The target is the bacterial molybdopterin synthase sulfur carrier subunit.

Target sequence: MKLNVLLFGVTKEIIGESPQQIEIQGETVKDLRDHLLNNYSKLSGLNSLMIAVNNEYAENDLQLKESDEIALIPPVSGG

Starting antibody Fv, with its heavy chain (HC) and light chain (LC) each numbered sequentially: VH: EVKLVESGGGLVKPGGSLKLSCTASGIDVKTTMMSWVRQIPEKRLEWVASIRRKDKLYYPDSVKGRFTISRDNVRNILYLQMSSLRSEDTALYYCARGFKLDYWGQGTLVTVSS VL: DIVMTQAAFSNPVTLGTSASISCRSTKSLLDDEGFINLYWYLQKPGQSPQLLIYQLSYRYSGVPDRFSSSGSGTDFTLRISRVEAEDVGVYYCAQAHENRFTFGGGTKLEIK

Modelled complex:
């Protein structure tokens, strides 16, 4: 499935310009997270990566649609 | 474009009830966290209700048990049912979108007075 | 509940100079995953609040880069460089810990 993903902070340096089209195998937030961690090893250096879907923080079991607005929000580095 | 329009405000006596509506366009209320936030004119903002995915509901202690947030996903309307109203509930009531409250309506005024 | 405290007024500022607005929380907003759920809103006269900054330091779309925010777990500052007349209004900080929002009392920015 092809997703349109908004990138913020260090994720732009790791992944590319925002927004980014990302094609994944599967259909859940977990599938997206696994794809990102497998394809962009520098993301594993973050304590966490917050995924928001349609302006709400998303749990890993959330089903995605290609029309969803998806944002990757990295943690801040101490403020 | 996202648009939120509140309605249903008015004058009500203490102990009374009122139901507010927020008509949304440009977003689906069923897929987005939605909130009600109130403001005494030119003064403090106070969050009063949120509805999240799977109809998870959140309220501060000040309104818990008296206010109920709900939505009609077909008509794309967010509601706030208020009961047992008190004078301190007098405020301008906004609906707002998302985890970061990035769109606000213009508000509907609720006055609770004897 | 987490209380957010702001002074009601900033010192009046001259156009084109910098302003700073402070906000304090009664509890650290830094969580175990490294997120600080601090938000800044501006309410211009006669308007609804508008989002400026979310997650401590991320500017909302369309917000000029002369707005910035920094802070520790309990002390936060919104900085406005090159203040313009359109920046007049009341600035609110807010936190969103555990699906609950609390707002500061607001700080009025005045131009002199």

Every structure and binding effect described here is a computed prediction, and nothing has been measured.

Q: Judge the LC F35Y/N37Y design: does predicted binding to the target drop?

A: No, it climbs. In CDR-L1, LC F35 rests against target S48, M50, P74 and P75. Tyrosine keeps most of that packing, adds target I73, and hydrogen bonds to the backbone of target M50 and I73. Its hydroxyl plausibly anchors a ring that already fits, while LC Y37 only grazes target M50 and Y57. The mutations arrive together, so neither gets sole credit. This design becomes the reference.

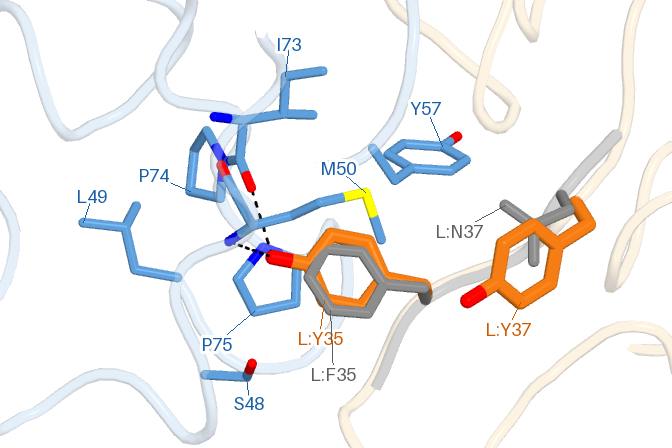
LC F35Y/N37Y near target M50, Y57, I73 and P74, with old side chains in gray, new ones in orange and target residues in blue. Throughout, dashed lines are the polar contacts of just the one model drawn; the description keeps to bonds found in a majority of the models.

Q: Is the HC M33G design expected to bind less well than the reference?

A: No, better binding is expected. HC M33, in CDR-H1, lies against target E56 and hydrogen bonds to it through the backbone, whereas glycine hardly reaches it. HC R53 also loses its salt bridge to that glutamate. However, HC K54 gains one with target E59, and HC T32 gains a hydrogen bond to the backbone of target N55. Removing the methionine may let the neighboring loops settle more favorably. The mutation is kept.

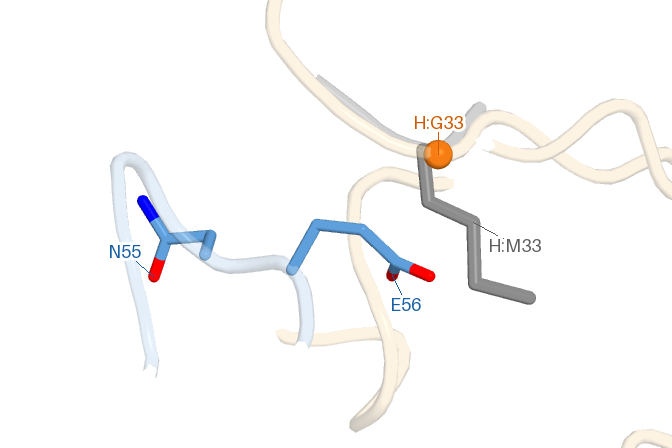
HC M33G beside target N55 and E56.

Q: True or false: with HC T32I, the antibody is predicted to bind less well than the reference.

A: True. HC T32 hydrogen bonds to the backbone of target N54 and N55. Isoleucine touches the same residues but has no hydroxyl, which probably makes it a poor partner for this polar loop. Threonine stays.

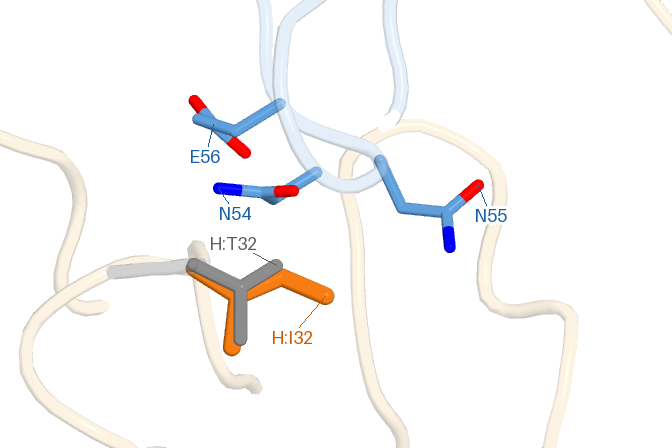
HC T32I next to target N54, N55 and E56.

Q: How would you rate HC G33A/D102E as a change to predicted binding?

A: Harmful, most likely. The longer HC E102, in CDR-H3, turns a faint contact with target N55 into packing and a hydrogen bond, while HC A33 only brushes target N55 and E56. Nearby, HC F99 loses a backbone hydrogen bond to target E56. These contacts do not clearly explain the decline or say which mutation causes it. Both are dropped.

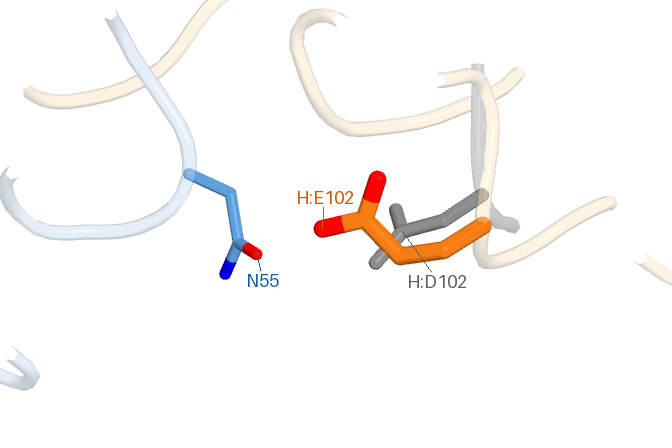
HC D102E beside target N55.

Q: After HC F99I and LC S57M, how well is this antibody predicted to bind?

A: Probably less well than before. The ring of HC F99, in CDR-H3, spans target N55, E56, Y57 and I73. Isoleucine keeps the backbone hydrogen bond with target N55 but no longer reaches I73. In CDR-L2, LC M57 adds packing against target V76. Losing the broad aromatic face is a plausible cost, though the pair prevents a firm assignment. The reference stands.

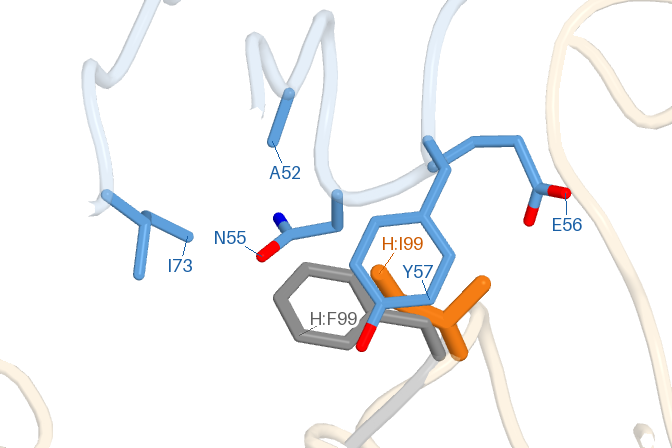
HC F99I among target A52, N55, E56, Y57 and I73.

Q: Does LC G34V/Q55R weaken the modelled interaction?

A: Yes, severely. In the reference, LC G34 makes a backbone hydrogen bond with target V76, and LC Q55 hydrogen bonds to target Y57. The mutant cannot be placed reliably on the target, so there are no new contacts to interpret. Valine might strain a turn that needs glycine, or arginine might crowd the interface. Neither is kept.

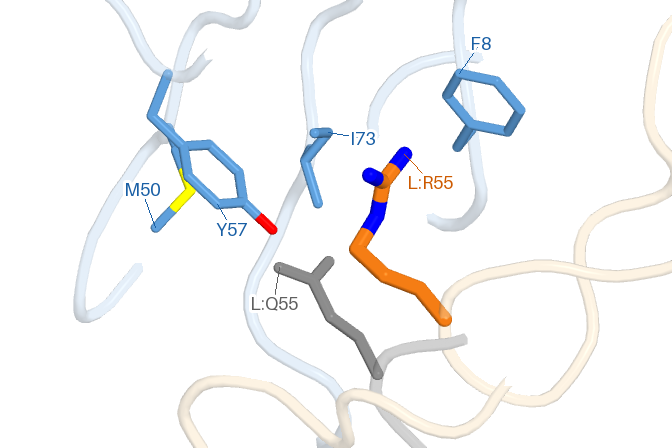
LC Q55R with target F8, M50, Y57 and I73.

Q: Judge LC Y54F/A96E: does computed binding fall?

A: No, it climbs a long way. LC Y54, a framework residue, only skims target F8, but phenylalanine settles against both F8 and I73. Shedding the hydroxyl may let the ring sit closer to these nonpolar side chains. In CDR-L3, LC A96 has no lasting target contact, and glutamate just reaches target Y57. The gain belongs to the pair, which becomes part of the reference.

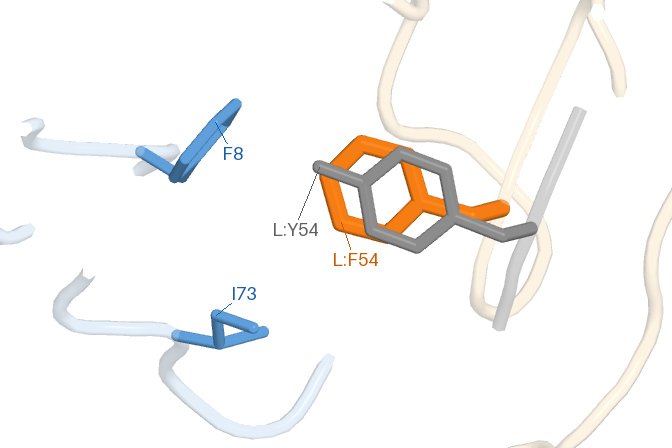
LC Y54F beside target F8 and I73.

Q: Would the HC K56R design be expected to bind less well than the reference?

A: No, comparable binding is expected. HC K56, in CDR-H2, makes no consistent contact, while arginine forms a salt bridge with target E59. A charge pair exposed to water often gains little, which may be the case here. Lysine stays.

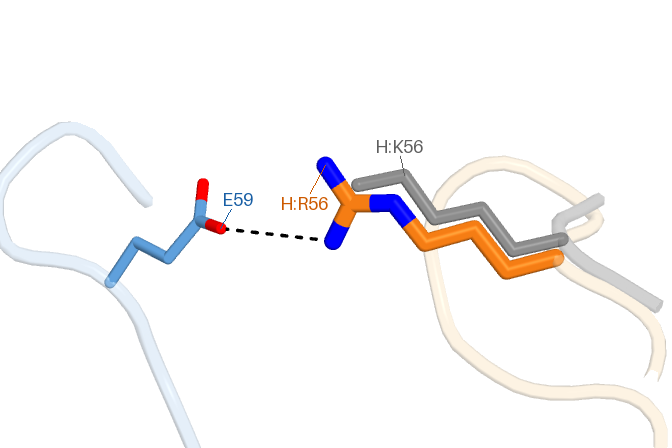
HC K56R near target E59.

Q: True or false: LC E33L lowers predicted binding.

A: False, it is modelled to bind about as well. LC E33, in CDR-L1, touches target S48 and hydrogen bonds to it. Leucine keeps the contact without the bond, suggesting that this bond is worth little. The reference is unchanged.

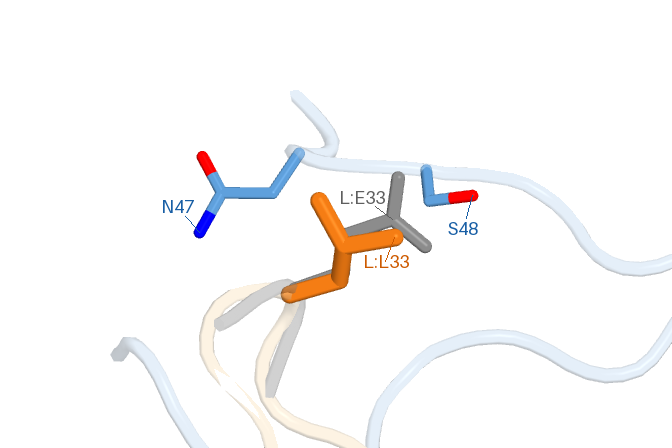
LC E33L next to target N47 and S48.

Q: How does HC F99N with LC L30R rate as a change to computed binding?

A: Most likely harmful. HC N99 retains the backbone hydrogen bond with target N55 but gives up the ring's packing against A52 and N55. LC R30 merely brushes the target's tail, S77 to G79, and LC G34 loses its backbone bond with target V76. As with isoleucine, a smaller residue at HC 99 covers less of the target, although a second mutation again clouds the cause. Both are discarded.

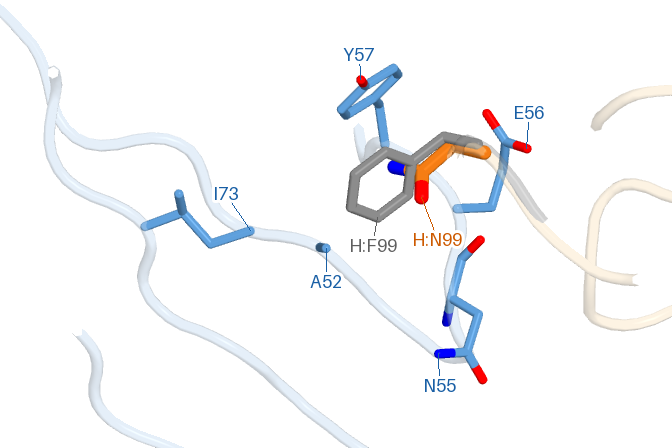
HC F99N among target A52, N55, E56, Y57 and I73.

Q: After LC G34F/Y58H, how well is the antibody expected to bind?

A: Probably less well than the reference. LC F34 gains contact with target N47 and keeps the backbone bond with V76, but loses the one with S77. In CDR-L2, LC Y58 lies against target F8, I73, P74 and V76 and hydrogen bonds to the P74 backbone. Histidine retains only the packing with F8 and P74. Either change could be responsible, and neither is carried forward.

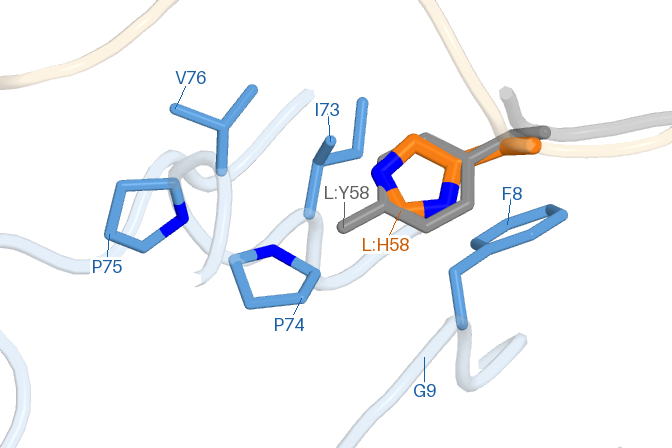
LC Y58H near target F8, I73, P74 and V76.

Q: Does HC R97K weaken the predicted interaction?

A: Yes, and by a large margin. Arginine and lysine both make only glancing contact with target N55, so the interface contacts do not explain the loss. HC R97 sits at the base of CDR-H3, where arginine often helps to hold the loop in shape, and lysine may do that poorly. Arginine stays.

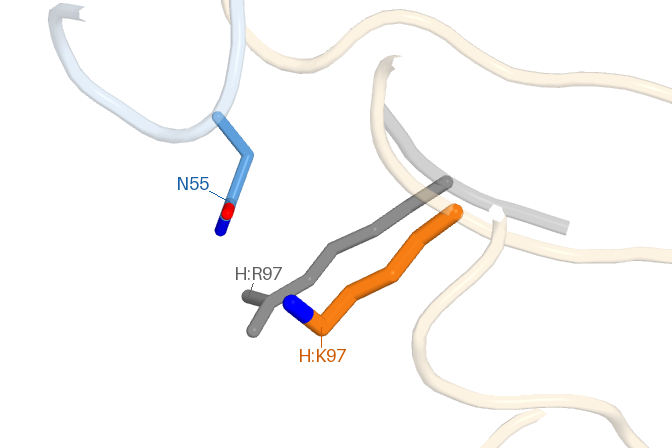
HC R97K near target N55.

Q: Judge HC K100M: does modelled binding drop?

A: No, it rises. HC K100, in CDR-H3, hydrogen bonds to target N55 through its side chain. Methionine lies against that asparagine and bonds to it through the backbone instead. Elsewhere, HC R97 gains a salt bridge with target E69, and HC G33 a backbone hydrogen bond to target E56. An uncharged side chain may be easier to bury here than lysine. This is the new reference.

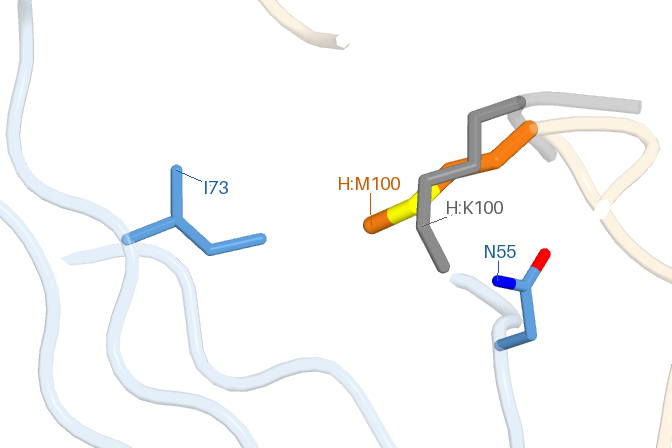
HC K100M with target N55 and I73.

Q: Is weaker binding predicted for LC L30G?

A: No, similar binding is predicted. LC L30 only grazes target S77, and glycine gives up even that, while LC G34 picks up a backbone hydrogen bond to the same serine. The leucine seems to contribute little to the interface, but with no gain from removing it, the reference stands.

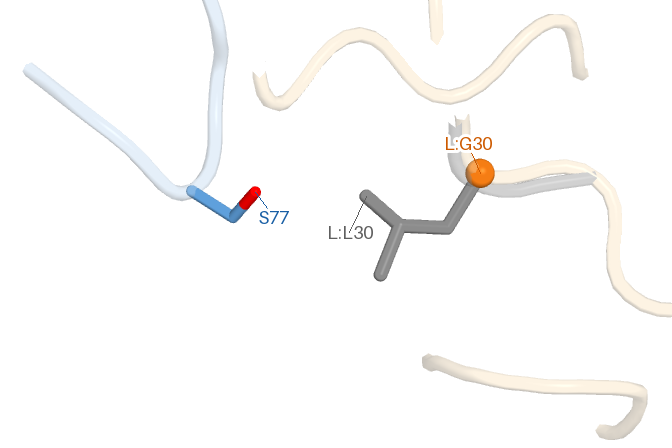
LC L30G near target S77.

Q: True or false: with HC L101P and LC R59G, predicted binding falls below the reference.

A: True. Before and after, HC 101 has only slight contact with target N55, and LC 59 with target F8. The clearer changes are indirect, as HC F99 loses its packing against target M50 and A52. Proline may reshape CDR-H3 and shift that ring, though the glycine could also contribute. Both mutations are dropped.

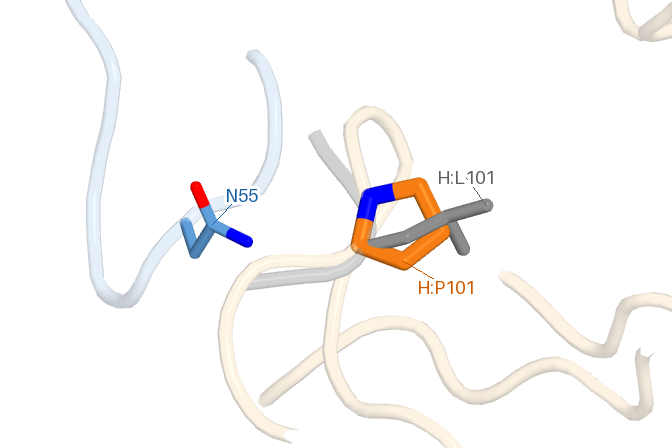
HC L101P beside target N55.

Q: How would you rate LC Y58N as a change to modelled binding?

A: Neutral, most likely. Asparagine keeps contact with target F8 but loses the tyrosine's packing against I73, P74 and V76, along with its hydrogen bond. LC Q55 gains contact with target M50. The contacts do not explain why so much can go at so little cost. The result does hint that G34F was the trouble in LC G34F/Y58H, although histidine was never tried alone. Tyrosine stays.

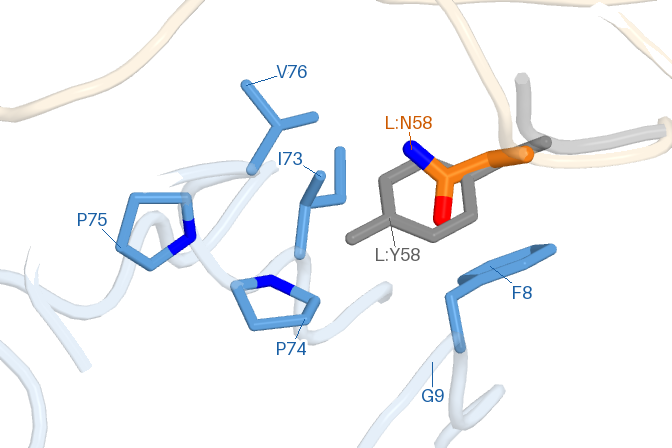
LC Y58N near target F8, I73, P74 and V76.

Q: After HC G33R and LC L56F, how well is this antibody predicted to bind?

A: Probably about as well as before. HC R33 trades glycine's backbone hydrogen bond to target E56 for packing and a salt bridge, and LC F56 rests against target V76 just as leucine does. A large residue can therefore fit at HC 33, perhaps because arginine's charge offsets its bulk. The pair is not adopted.

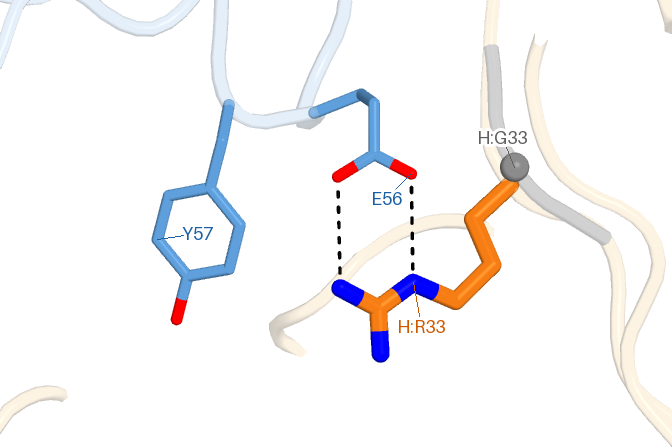
HC G33R beside target E56 and Y57.

The best design overall carries HC M33G/K100M and LC F35Y/N37Y/Y54F/A96E. It is predicted to bind far better than the starting antibody, with a confidently modelled interface.

Final sequence: VH: EVKLVESGGGLVKPGGSLKLSCTASGIDVKTTGMSWVRQIPEKRLEWVASIRRKDKLYYPDSVKGRFTISRDNVRNILYLQMSSLRSEDTALYYCARGFMLDYWGQGTLVTVSS VL: DIVMTQAAFSNPVTLGTSASISCRSTKSLLDDEGYIYLYWYLQKPGQSPQLLIFQLSYRYSGVPDRFSSSGSGTDFTLRISRVEAEDVGVYYCAQEHENRFTFGGGTKLEIK

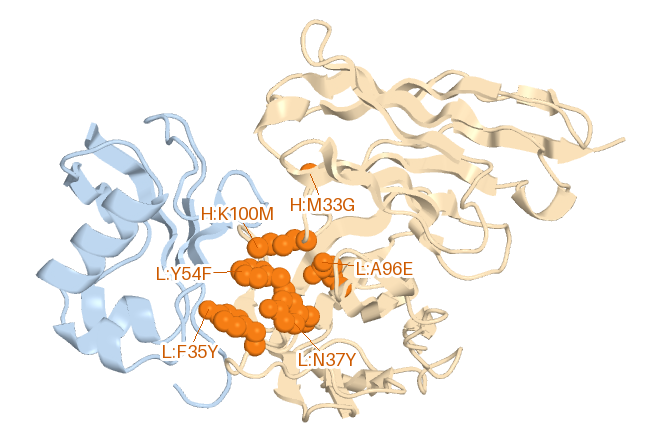
The whole final complex, with the target in pale blue, the antibody in pale orange and side chains that differ from the start as orange spheres.

So what does this target want? On its nonpolar surface, formed by F8, M50, I73 and P74 to V76, the predictions favor aromatic rings. Tyrosine at LC 35 can reach backbone partners, and phenylalanine at LC 54 meets target F8 and I73. Each comes paired with a residue that ends up against target Y57, namely LC Y37 and LC E96, so the credit is shared. HC F99 links this surface to the neighboring polar loop.

Along that loop, target N54 to E59, the predictions favor a hydroxyl at HC 32, glycine over methionine at HC 33, and methionine over lysine at HC 100. The target's acidic residues find positive partners, with HC R52 at E56, HC K54 at E59 and HC R97 at E69. That last arginine is predicted to matter greatly, since even lysine substitutes poorly.

The changes to avoid are a nonpolar residue at HC 32 and the loss of HC R97. On the weaker evidence of paired mutations, the predictions also disfavor shrinking HC F99, adding bulk at LC G34, and placing arginine at LC 55 or proline at HC 101. HC 56 and LC 30, 33 and 58 tolerate the single mutations tried, a reminder that gaining or losing a contact need not change predicted binding.